# Nanobody mutations against an integrase DNA-binding domain-containing protein

Target, from Coriobacteriia (possibly one domain of the protein): MSILEEVLMEEYDRSLRISRAMEAENDSLPRGSVRKRMIGGRPYYYLQYRDGVHVKSEYVKAVDVDSVAQGIARRKENEAALKEQAKSRRQIVKALGRGYVDEHSRA

Starting nanobody (VHH): QLQLVESGGGLVQAGGSMRLSCAASRNVASIITGWHRQAPGKQRELVAKILYIFPYYADSVKGRFTISRDNTKNTVYLQMNSLKVEDTAVYYCAAFDLSEAEMYWGQGTQVTVSS

Computed backbone of the complex, before any changes:
Amino acid sequence: MSILEEVLMEEYDRSLRISRAMEAENDSLPRGSVRKRMIGGRPYYYLQYRDGVHVKSEYVKAVDVDSVAQGIARRKENEAALKEQAKSRRQIVKALGRGYVDEHSRA
Amino acid sequence: QLQLVESGGGLVQAGGSMRLSCAASRNVASIITGWHRQAPGKQRELVAKILYIFPYYADSVKGRFTISRDNTKNTVYLQMNSLKVEDTAVYYCAAFDLSEAEMYWGQGTQVTVSS
């Protein structure tokens, strides 16, 4: 295995591990957006998200609003990073060939 | 490094309840942490996991089990209610450190549900 092939395979395997980790996080993280509604001068917060063809709203306790917003942001960051990792892995497969990658991947 | 130590397993009658604890050697609020189980002759399977305040449950335990975390004690709990003989397994605490893409496992604790 050449030095270049070794570096590319290490990058491929690290990409798989990182992608699996981001997917595992996203299984637990919320989708959607937090909406604020003023009722009687008091703020109330809801998580709005799509479930198939329906839009759903779920009440969010004020103390949990920052955590929900943080979870949504982290999911979005993970989704974007997953796309970039998949693109990088496809480029490595083009360089090395699918058969070679499948034989040598240790991730 | 992250060390995980489970406790709370044992023998319980079907329909009973049991709480498992997993003490972590450092804060795990931002690290996905949870429980897997392995019955004899079966593959290890996810039971429940938590990240921040967001739990996730396998369908087989949804509504019966509750995962929670106490950040002041760096401890994750699995409250198991309405236990079934099918829940008999070794239960492992697990955490996934994204920065190293590594899974950390506890030693496991036996849960035995008798009919």

The site spans two helical stretches of the target, roughly R17 to S28 and D64 to R74, along with loop residues L29 and P30. Numbering is sequential along each chain and follows no antibody scheme.

All structures here are predicted, and each binding outcome is computed from the modelled interface, not measured. Every variant mutates the working design, the best nanobody so far, and is compared with it.

## I53L

What happens when I53 in CDR2 becomes its isomer, leucine?

Prediction: The modelled interaction gets much weaker. I53 rests against target D64 and S67, whereas the variant cannot be placed reliably. The position of the side-chain branch may matter for fitting this helix.

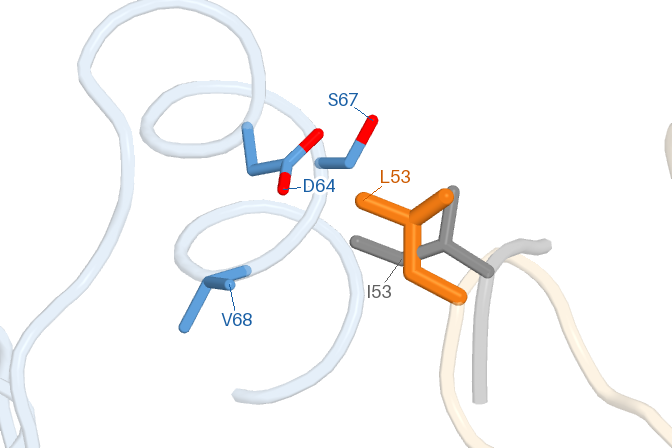
I53L laid onto the earlier design's pose, with the old side chain gray, the new one orange and target D64, S67 and V68 blue. In every panel, a dashed line is a polar contact in that particular model; only those that persist from model to model count as bonds in the text.

## Y56K

How does lysine compare with tyrosine at CDR2 position 56?

Prediction: Predicted binding is improved, and Y56K is carried forward. Both side chains lie against target D27, but lysine adds a salt bridge, which probably explains the gain. Nanobody A101 also gains a backbone hydrogen bond to target R17.

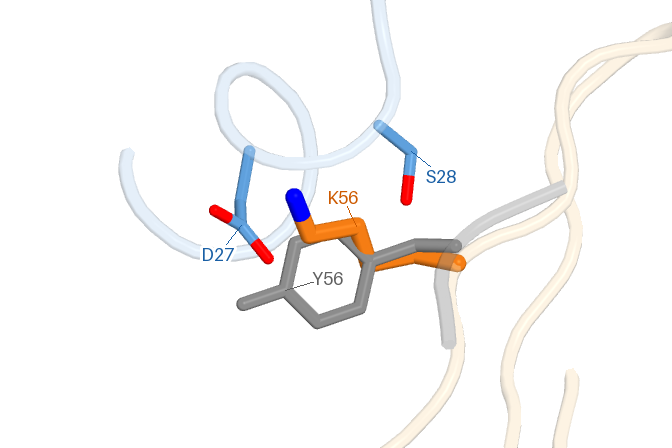
Y56K with target D27 and S28.

## I53V

What does valine do at position 53?

Prediction: The variant scores below the working design. Valine keeps the contact with target S67 but loses D64, and nanobody L51 loses touch with target R74. Valine branches like isoleucine but has one less carbon, so it may lack the reach.

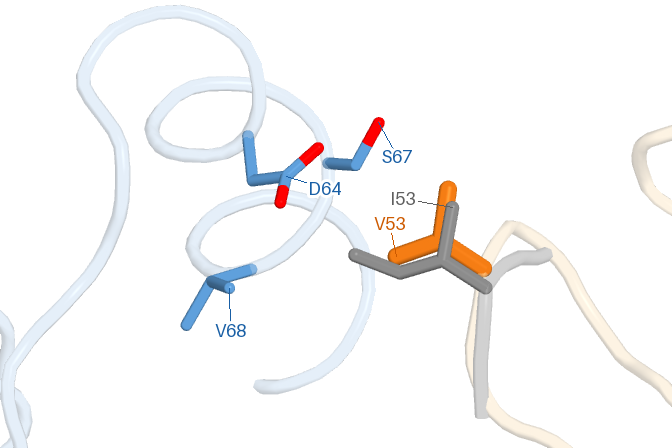
I53V with target D64, S67 and V68.

## F54L+L98Y

What follows from leucine at CDR2 position 54 and tyrosine at CDR3 position 98?

Prediction: The pair is predicted to be highly damaging. F54 sits against target L29, P30, S67 and V68, and L98 against target I18 and M22. The variant has no dependable binding arrangement. Either the lost ring or the added bulk could spoil the fit.

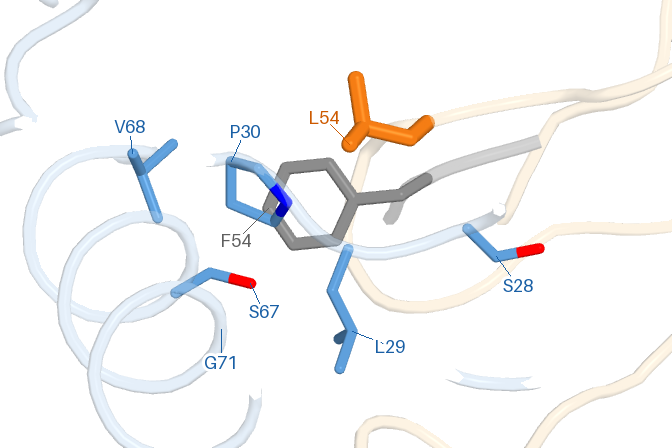
F54L with target S28, L29, P30, S67, V68 and G71.

## E100R

Does reversing the charge at CDR3 position 100 matter?

Prediction: Predicted binding is essentially unchanged, so E100 stays. Both side chains only graze target R14, which may be why the charge counts for little. Nanobody L51 loses its contact with target R74 at no evident cost.

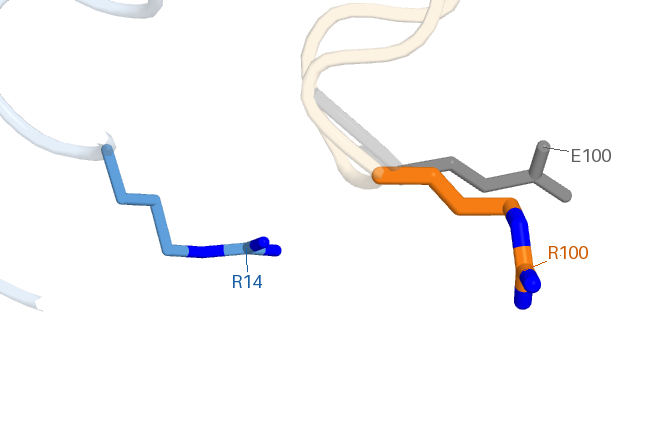
E100R with target R14.

## V28I+Y52R

How do isoleucine at CDR1 position 28 and arginine at CDR2 position 52 fare together?

Prediction: The modelled interaction gets stronger, and both mutations enter the working design. Position 28 has no consistent target contact before or after. Y52 lies against target L29, Q70, G71 and R74 and hydrogen-bonds to R74, while R52 instead puts a positive charge near that arginine.

Elsewhere, nanobody L51, F96 and A101 gain packing against target S28, A24 and R17, respectively. Nanobody S30 and K49 lose hydrogen bonds, and I32 leaves target E25. This rearrangement may offset the like charges, but the contacts do not clearly explain the gain.

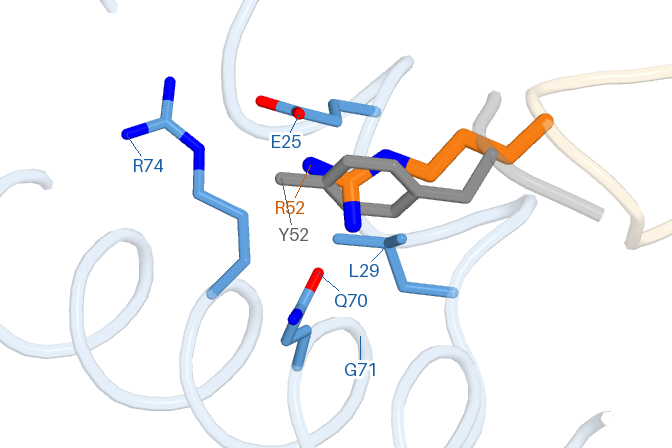
Y52R with target E25, L29, Q70, G71 and R74.

## I31M+R52Y

What if CDR1 position 31 becomes methionine while position 52 returns to tyrosine?

Prediction: The pair is predicted to be advantageous and is kept, alongside V28I and Y56K. Neither residue at 31 steadily touches the target. Tyrosine removes the like charge near target R74 and settles against target L29. That is a plausible benefit, though it cannot be separated from I31M.

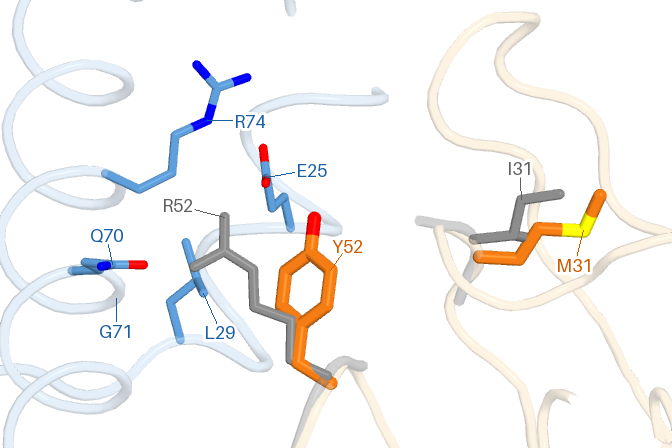
I31M+R52Y with target E25, L29, Q70, G71 and R74.

## F54W+K56Q

What comes of a larger ring at 54 and a neutral amide at 56?

Prediction: Predicted binding is greatly reduced. Like F54, tryptophan meets target L29, P30 and G71, but it trades V68 for S67. Glutamine preserves the hydrogen bond that K56 now makes to the backbone of target D27. A poorer ring fit or the loss of positive charge near that aspartate could be responsible.

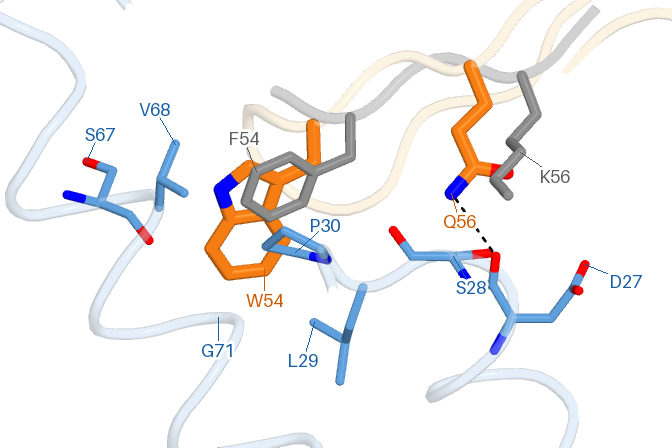
F54W+K56Q with target D27, S28, L29, P30, S67, V68 and G71.

## I53H+F96L

How does the design respond to histidine at 53 and leucine at CDR3 position 96?

Prediction: This variant scores far below the working design. I53's packing against target D64 and S67 dwindles to a faint touch on S67. Where F96 covers target A21 and A24, leucine only brushes A24. Packing thins on both helices, and either loss may contribute.

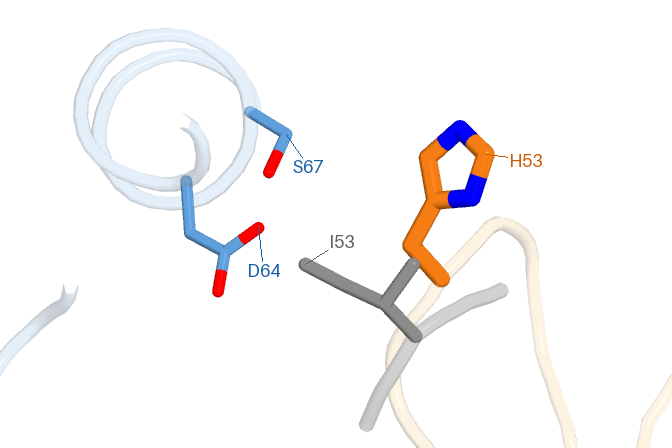
I53H with target D64 and S67.

## F54I+L98Y

What happens with isoleucine at 54 and tyrosine at 98?

Prediction: The modelled interaction gets far weaker. In the working design, F54 meets target L29, P30, V68 and G71, and L98 now meets target E25. The variant's placement is uncertain. Isoleucine may not cover the patch as a flat ring does, but L98Y could also be the cause.

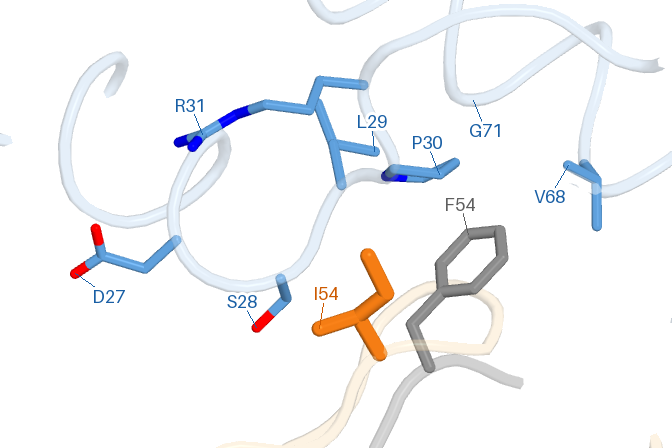
F54I with target D27 to R31, V68 and G71.

## L51V+Y52R

What is the effect of valine at CDR2 position 51 with arginine next door?

Prediction: The combination is predicted to be strongly damaging. Valine retains leucine's contacts with target E25, S28 and L29. Position 52 leaves target L29 and presses against the like-charged R74. Nanobody K56 regains packing and a salt bridge with target D27, but F96 and A101 lose packing on target A24 and R17, respectively.

Repulsion may contribute, yet Y52R also appears in an earlier improved variant, so arginine alone cannot be blamed.

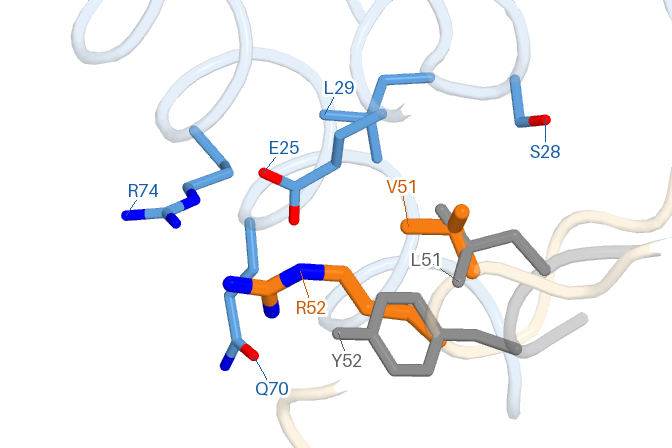
L51V+Y52R with target E25, S28, L29, Q70 and R74.

## F54Y+L98T

How do hydroxyl-bearing side chains perform at 54 and 98?

Prediction: Predicted binding is sharply reduced, and no trustworthy arrangement of the complex emerges. Tyrosine adds a polar group where F54 faces target L29, P30 and V68, while threonine is shorter than the leucine lying on target E25. Either could disturb packing.

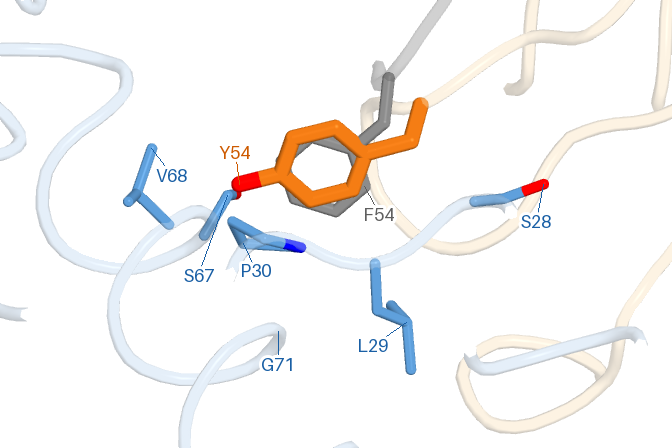
F54Y with target S28, L29, P30, S67, V68 and G71.

## L51M

What does methionine do in place of L51?

Prediction: The variant scores below the working design. Methionine touches the same target residues, E25, S28 and L29, and nanobody Y52 even gains packing and a hydrogen bond with target S67. The contacts do not explain the decline, though a more flexible chain may cost more to hold in place.

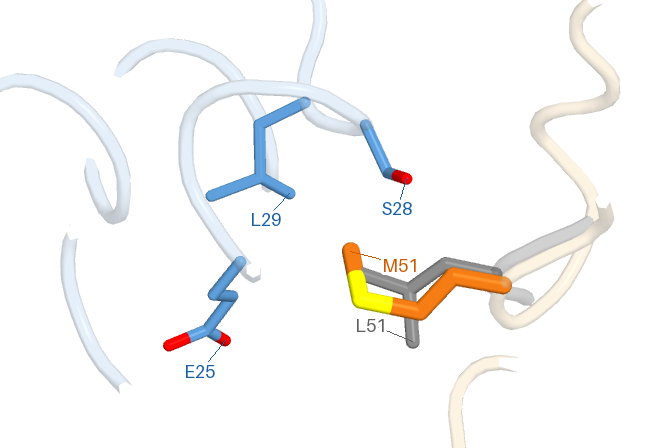
L51M with target E25, S28 and L29.

## Y52L+F96D

What if the rings at 52 and 96 become leucine and aspartate?

Prediction: A much weaker modelled interaction results. Y52's packing on target L29 gives way to glancing contact with L29 and G71. Aspartate at 96 scarcely reaches target A21 and A24, which phenylalanine covers. A short, charged group probably suits these alanines poorly, although its effect is not isolated.

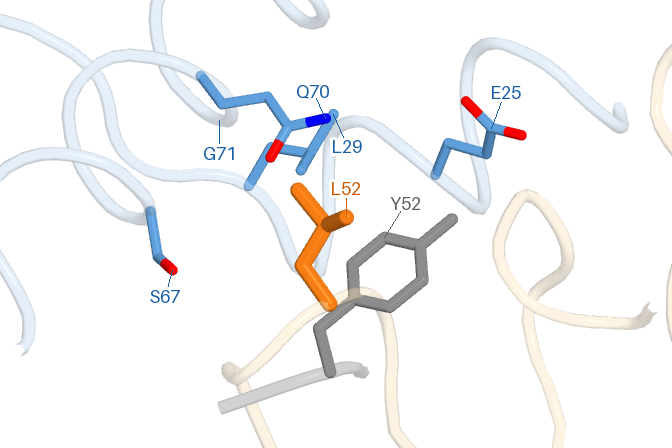
Y52L with target E25, L29, S67, Q70 and G71.

## M103R

How does arginine fare at CDR3 position 103?

Prediction: M103R is predicted to be tolerated, with no clear gain, and is not carried forward. Neither side chain makes lasting contact with the target, the likely reason for the lack of effect.

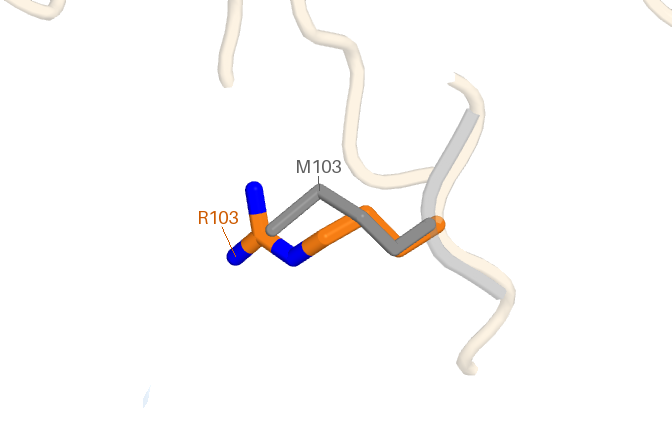
M103R, with no target residue near enough to draw.

## I53K+L98Y

What results from lysine at 53 together with tyrosine at 98?

Prediction: The pair scores far below the working design. I53 rests on target D64 and S67 and L98 on target E25, but the variant cannot be positioned with confidence. Lysine might seem a partner for target D64, yet nothing shows that pairing. Every variant containing L98Y fares badly, though always with a second mutation.

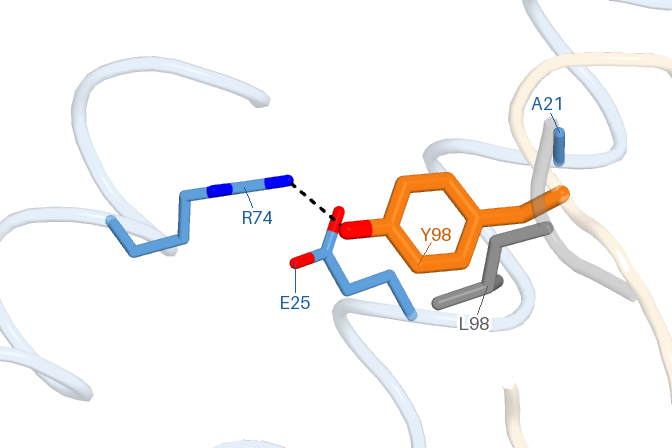
L98Y with target A21, E25 and R74.

## K49L+K56H

What happens when CDR2 lysines 49 and 56 become leucine and histidine?

Prediction: Predicted binding is greatly reduced. K49 forms a salt bridge with target D27, and K56 hydrogen-bonds to its backbone. Without them, the nanobody has no reliable placement. Leucine is uncharged and histidine mostly neutral, so lost charge pairing is a likely cause.

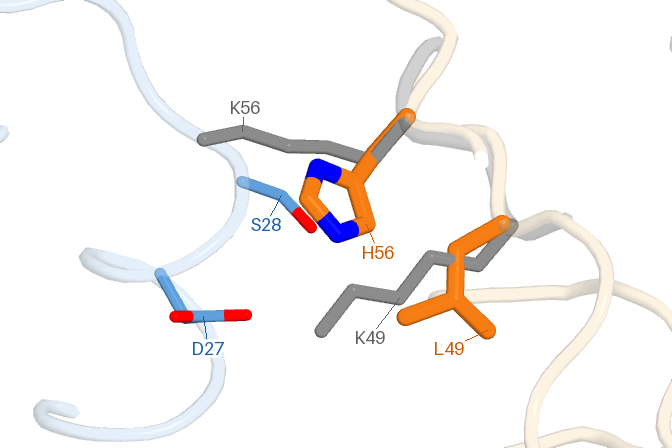
K49L+K56H laid onto the earlier design's pose, with target D27 and S28.

## V28I+I31M+Y56K

The best design of the series carries these three mutations. It scores far above the starting nanobody, and its interface is predicted with confidence.

Final sequence: QLQLVESGGGLVQAGGSMRLSCAASRNIASMITGWHRQAPGKQRELVAKILYIFPKYADSVKGRFTISRDNTKNTVYLQMNSLKVEDTAVYYCAAFDLSEAEMYWGQGTQVTVSS

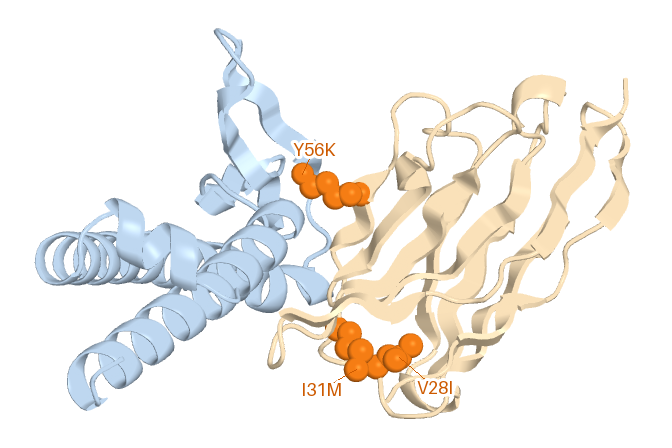
The whole final complex, with the target pale blue, the nanobody pale orange and side chains that differ from the start as orange spheres.

## What the predictions favor for this target

The predictions favor a closely fitted hydrophobic CDR2. L51 lies against target E25, S28 and L29, Y52 against target L29, I53 against target D64 and S67, and F54 against target L29, P30, V68 and G71. Shape appears to matter, since even conservative single mutations at 51 and 53 reduce predicted binding. Support for F54 comes only from paired mutations, and the evidence at 52 is mixed.

Positive charge is favored near target D27, supplied by nanobody K49 and K56. Y56K is the only mutation shown to improve predicted binding on its own. In CDR3, the favored design places aromatic F96 over target A21 and A24, L98 against target E25 and small A101 against target R17. Nanobody I28 and M31 are retained without steady contacts or proven individual benefit, and positions 100 and 103 tolerate arginine.

The predictions argue against reshaping L51 or I53 and against removing both lysines. On the less direct evidence of paired mutations, they also disfavor replacing F54 or L98, or putting a smaller or acidic side chain at 96.